# Swapping side chains on a minibinder for a predicted mannose-6-phosphate isomerase

Our target is a predicted mannose-6-phosphate isomerase from Enterobacterales, possibly just one domain of it.

Target sequence: MSAIKPECRLTQPQPTFIGKQGLSYQVGVSHELVGSENIHMQLATIPPHSQAKAHRHEHHETAIYALSGTSSVRYGDALEYFSEVPAGSFFYIPKNMPHLPYNNTDTPAVVVISRTDANEQESVIMMPELDFDVLASKA

Starting minibinder: SLSPAERAAIRKEIARLKKEIARIKAELARLTKLMSALKAAGKGYSPEGEAAKAEMIRLFKEGKKASDRKTRLENML

A model of the two together, with the target as the first chain:
Amino acid sequence: MSAIKPECRLTQPQPTFIGKQGLSYQVGVSHELVGSENIHMQLATIPPHSQAKAHRHEHHETAIYALSGTSSVRYGDALEYFSEVPAGSFFYIPKNMPHLPYNNTDTPAVVVISRTDANEQESVIMMPELDFDVLASKA
Amino acid sequence: SLSPAERAAIRKEIARLKKEIARIKAELARLTKLMSALKAAGKGYSPEGEAAKAEMIRLFKEGKKASDRKTRLENML
Repeated sequence: MSAIKPECRLTQPQPTFIGKQGLSYQVGVSHELVGSENIHMQLATIPPHSQAKAHRHEHHETAIYALSGTSSVRYGDALEYFSEVPAGSFFYIPKNMPHLPYNNTDTPAVVVISRTDANEQESVIMMPELDFDVLASKA
Repeated sequence: SLSPAERAAIRKEIARLKKEIARIKAELARLTKLMSALKAAGKGYSPEGEAAKAEMIRLFKEGKKASDRKTRLENML
């Protein structure tokens, strides 16, 4: 049995993958990558005029920093609220909060996502009954 | 393969679904504005707020169903 000794580690964005929510991700910090116990950090990209799938995270909180572009998120038990998340902004999503990220602009939105679950396999509960197209109107 | 009559019926149903989806989106937009106003007044969890959320859930489900059916029909053509 080996133990991973604590160590500072520099990483690069890992290869892109598509998550269950339909977004493009690149992991930077995870238990699997650096041995972190409680934190995970990744880049997510929401293409222009695109939306993810409605979901919630039962076991962790999420903190978001918007690196470039402007994304939007609907949130609440009925997705009744929304917020824009422009570059330079922070956004917090508590445990079990239903949300649906989207990008109603002509440019990609790139965000840094940190969460309180270090594992690369994220606990996610999909909410397909709420996956109605919210992009409708305008840019 | 689809007959001409079957194709015509599919196009008619697609048109009906487009109108239904547009109506649902308009109502969701109205309820979203209502919820924003209720939240600003501290009434997001009031009986009015809860009723609006229940209606929004119903509309999301109906919209999802209509959109999925529309896509399936479009893929048949």

Every structure and every verdict on binding here comes from computation rather than experiment.

## Candidate 1

We begin with K39Q/K61R, and predicted binding is greatly reduced. In the starting design, our reference, binder K39 on the first helix hydrogen-bonds to target Y75 and leans on Y81. Binder K61, on the second helix, meets target E129. The candidate cannot be placed reliably, so we cannot say which swap matters.

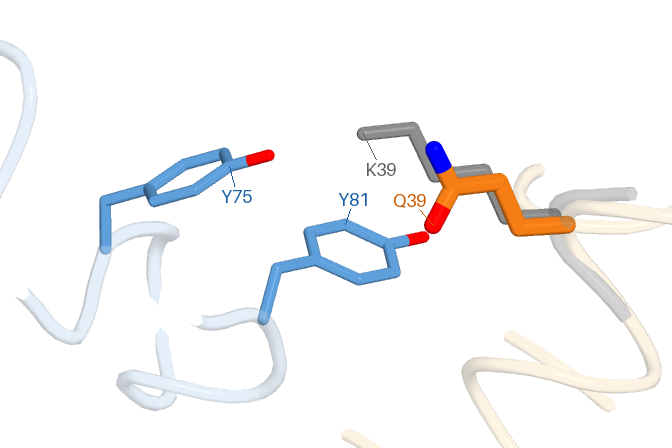
K39Q overlaid on the reference pose near target Y75 and Y81, with the old side chain gray, the new one orange and target residues blue. In every panel, a dashed line is a polar contact in that particular model; some don't hold up in repeat predictions, and the text doesn't count them.

## Candidate 2

K53Y/K64F is far inferior by the score. On the second helix, binder K53 forms a salt bridge with target E80, and binder K64 rests against target D131. Trading positive charges for aromatic rings beside acidic residues may be the trouble, though the new binding mode is uncertain.

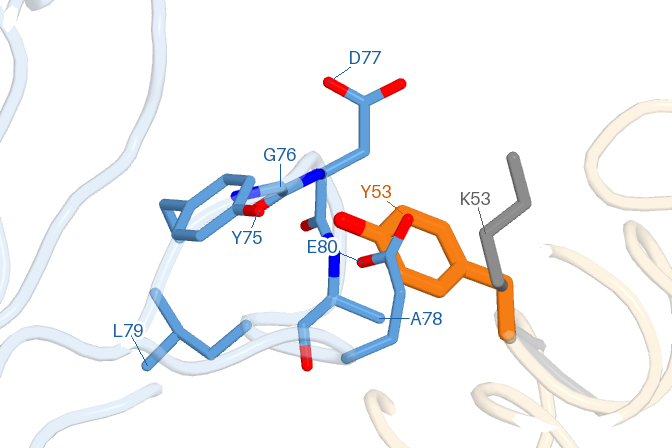
K53Y overlaid on the reference pose near target A78 and E80.

## Candidate 3

With M35R/K64R, predicted affinity is much lower. Binder M35 lies against target E80 and Y81, and arginine puts a charge in place of that greasy side chain. Position 64 stays positive. No dependable pose emerges to separate the effects.

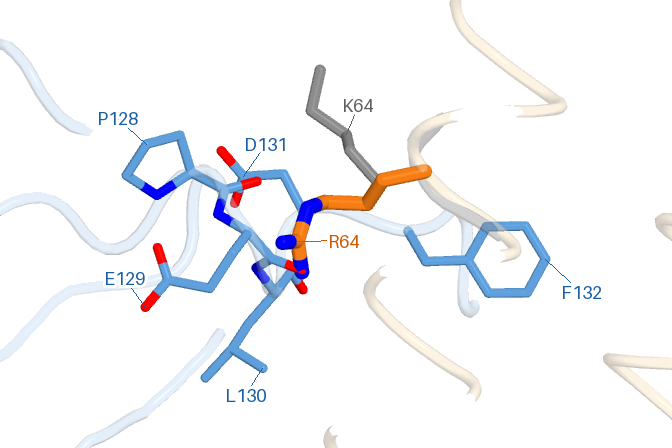
K64R overlaid on the reference pose near target E129 and D131.

## Candidate 4

K61E/K64M is expected to hurt badly. The binder gives up its lysines beside target E129 and D131, and gains a negative charge. Repulsion is plausible, but the placement is too doubtful to show it.

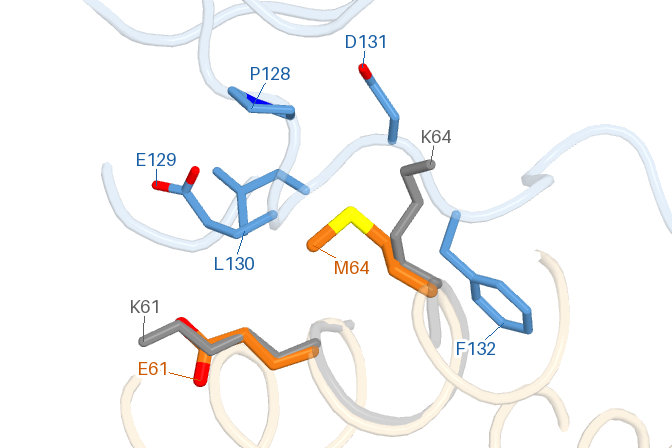
K61E/K64M overlaid on the reference pose near target E129 and D131.

## Candidate 5

Next comes I57W/K64I, predicted to be very harmful. Binder I57 sits against target A78, where tryptophan may be too bulky, and position 64 loses its charge. The model finds no convincing arrangement.

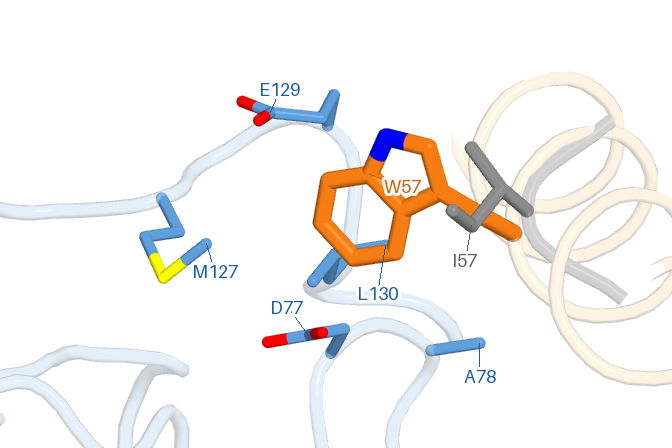
I57W overlaid on the reference pose near target A78 and L130.

## Candidate 6

For M35F/K64R, predicted binding is sharply reduced. A rigid ring replaces the binder's flexible methionine beside target E80 and Y81, and the pose is again unresolved. Either swap could be responsible.

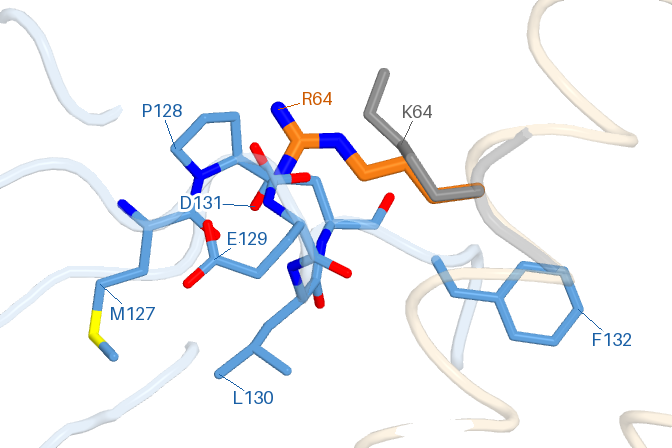
K64R overlaid on the reference pose near target P128, E129 and D131.

## Candidate 7

I24R/K61A is also far inferior by the score. Binder I24, on the first helix, touches target F132, so arginine brings charge to a hydrophobic contact. Alanine shortens the side chain that reaches target E129. Both could cost something, but we have no trustworthy pose to check.

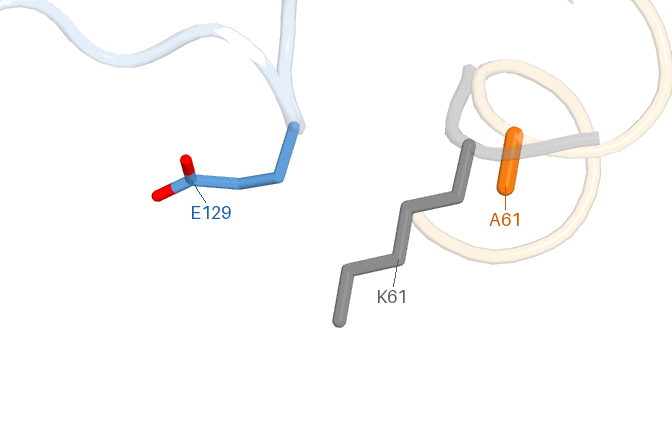
K61A beside target E129.

## Candidate 8

M56F/K64E gives much lower predicted affinity. In the reference, binder M56 contacts target E80. Now the binder docks differently, with F56 against target P47, P48 and P108, and E64 without a lasting partner. These swaps apparently disfavor the original site.

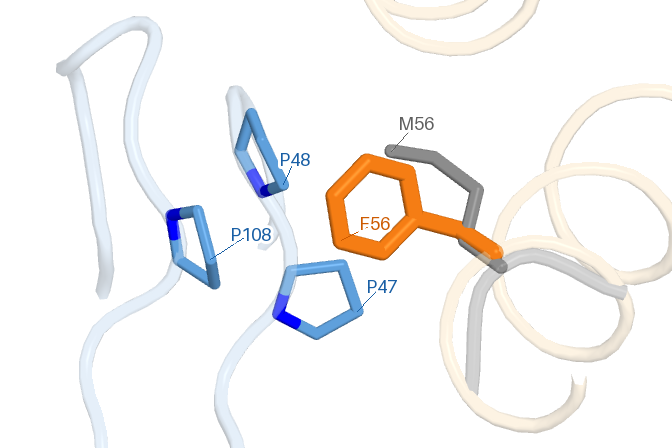
M56F near target P47, P48 and P108, with the old binder overlaid on the new pose.

## Candidate 9

With G44E/F60Y, predicted binding is improved. Binder F60 nestles among target L79, L130, F132 and V134. Tyrosine keeps a ring against L130 and F132 and adds a hydrogen bond to the backbone of target A78. Binder position 44, in the loop, only grazes target Y81 before and after.

The new bond is the likelier explanation, though neither swap is tested alone. The gain comes even as binder K39 loses its hydrogen bond, K53 its salt bridge and K64 its contact with target D131. Both swaps enter the reference.

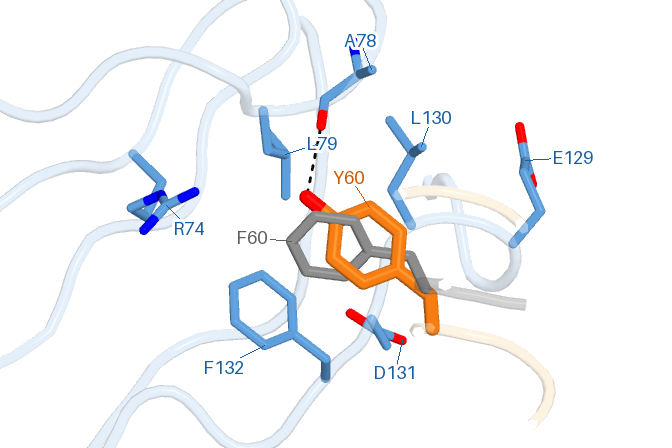
F60Y among target A78, L79, L130 and F132.

## Candidate 10

K39R/E44R is predicted to be strongly harmful. Binder K39 leans on target Y81, while E44 just brushes it. With arginine at both positions, placement becomes unreliable, and the contacts offer no explanation.

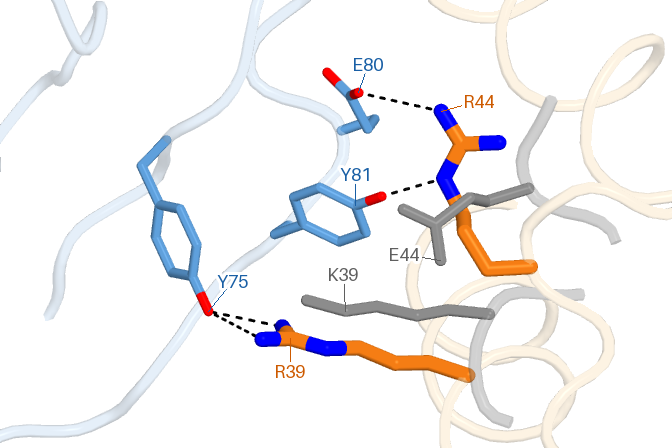
K39R/E44R near target Y75, E80 and Y81.

## Candidate 11

A26K/K64R is superior by the score. Binder position 26, on the first helix, has no persistent target contact either way. K64 has none in the reference, but R64 lies along target E129 and D131 and hydrogen-bonds to the backbone of P128, E129 and D131. Arginine's broad tip suits a run of backbone carbonyls, which probably explains the gain.

Recall that K64R also appears in candidates 3 and 6. Their M35 swaps may have masked its value, or it may depend on other changes, such as Y60. We carry both swaps into the reference.

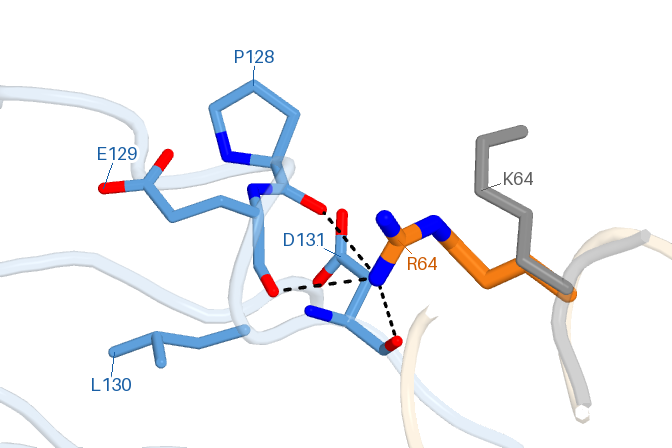
K64R beside target P128, E129, L130 and D131.

## Candidate 12

With Y60M/R64E, predicted affinity is far lower. In the reference, binder Y60 hydrogen-bonds to the backbone of target A78 and L79. Methionine still touches target L130 and F132 but loses those bonds. Binder E64 meets target D131 and F132 and bonds to the D133 backbone, apparently a poor exchange for arginine's network.

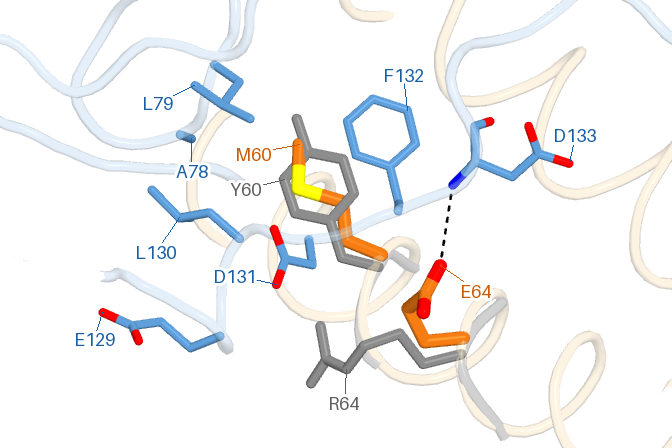
Y60M/R64E near target A78, L79 and L130 through D133.

## Candidate 13

T32N/Y60L is expected to hurt considerably. On the first helix, binder N32 keeps threonine's hydrogen bond to target R74 and adds a bond to the E80 backbone. Binder L60, however, retains only target F132, and binder R64 lets go of target E129. Those losses seem to outweigh the gains, which include binder I24 and K25 touching target F132.

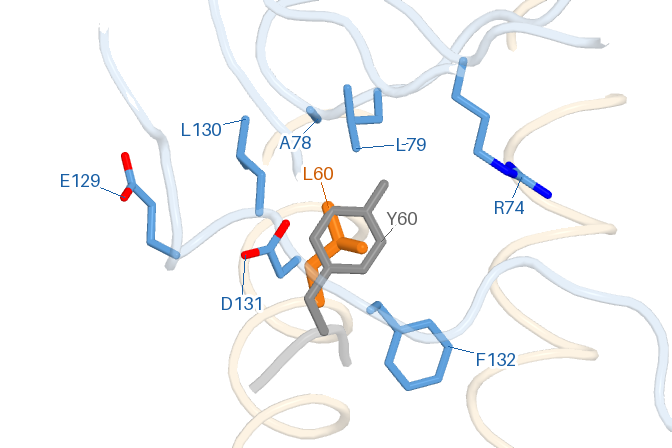
Y60L near target A78, L79, L130 and F132.

## Candidate 14

For E44A/R64I, predicted binding is heavily reduced. Binder E44 hardly engages the target, whereas isoleucine cannot supply R64's side-chain hydrogen bonds. That makes position 64 the stronger suspect, although the pose is uncertain.

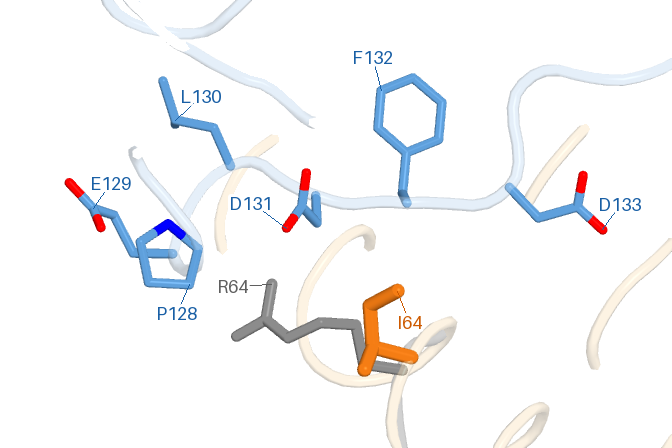
R64I overlaid on the reference pose near target P128, E129 and D131.

## Candidate 15

E44Y/Y60V is markedly inferior by the score. Binder Y44 gains contact with target F82 and bonds to its backbone. Binder V60 touches target A78 and L130 but loses F132 and tyrosine's hydrogen bonds. The pose shifts, and binder K25 leaves its salt bridge with target D133 for P128, E129 and F132. Valine may be too small to hold the original arrangement.

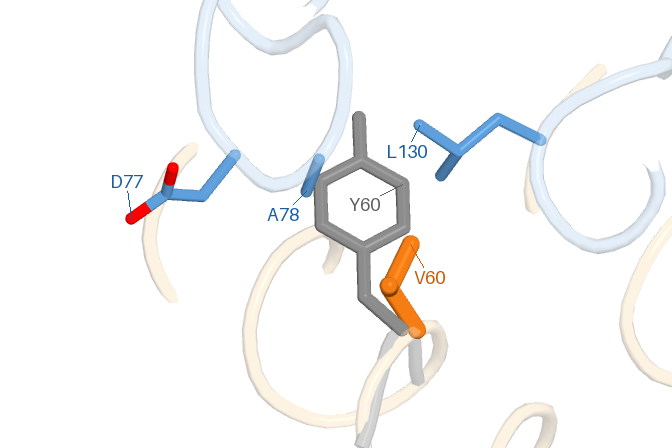
Y60V near target D77, A78 and L130, with the old binder overlaid on the new pose.

## Candidate 16

With I57R/Y60F, predicted affinity is lower. Binder R57 bonds to the backbone of target D77 but gives up isoleucine's contact with L130. Binder F60 keeps the ring contacts and lacks the hydroxyl's bonds. The drop is milder than with methionine, leucine or valine, suggesting that both ring and hydroxyl count, though the accompanying swaps differ.

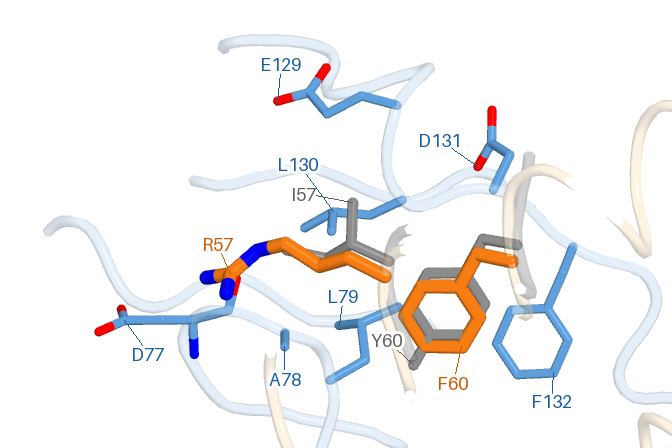
I57R/Y60F near target D77, A78, L130 and F132.

## Candidate 17

M56A/Y60H is predicted to be severely harmful. Alanine trims the binder side chain that meets target E80, and the smaller, more polar histidine may not reach the target backbone as tyrosine does. Without a credible pose, this remains inference.

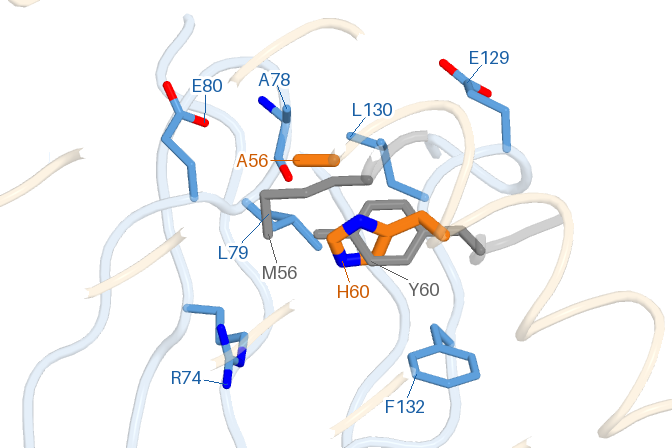
M56A/Y60H near target A78, E80, L130 and F132.

## What this target wants

The best design is candidate 11, carrying A26K/G44E/F60Y/K64R. It is far superior to the start by the score, and its interface is predicted with confidence.

Final sequence: SLSPAERAAIRKEIARLKKEIARIKKELARLTKLMSALKAAGKEYSPEGEAAKAEMIRLYKEGRKASDRKTRLENML

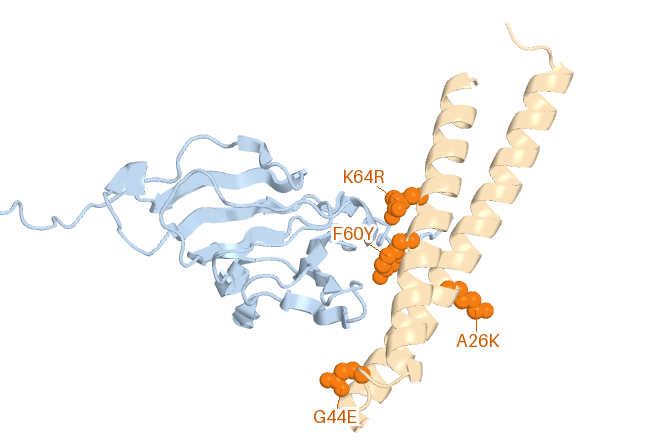
The final complex, with the target pale blue, the binder pale orange and side chains that differ from the start as orange spheres.

The predictions favor a binder that grips the backbone of the target's loops. At binder position 60, that means tyrosine, with its ring against target L130 and F132 and hydrogen bonds to A78 and L79. At position 64, it means arginine, bonding to target P128, E129 and D131.

Around these, the favored binder keeps hydrophobic side chains: L28 against target F132, M35 against E80 and Y81, M56 against E80, and I57 against A78 and L130. Binder K25 pairs with target D133, and binder T32 hydrogen-bonds to target R74. The binder's K39 and K53 rest against target Y81 and E80, respectively. Positions 26 and 44 show little direct role.

Because the swaps come in pairs, individual lessons are tentative. Still, the predictions argue against replacing Y60, putting acidic or hydrophobic residues at 64, or bringing bulky rings or charges to positions 35 and 57.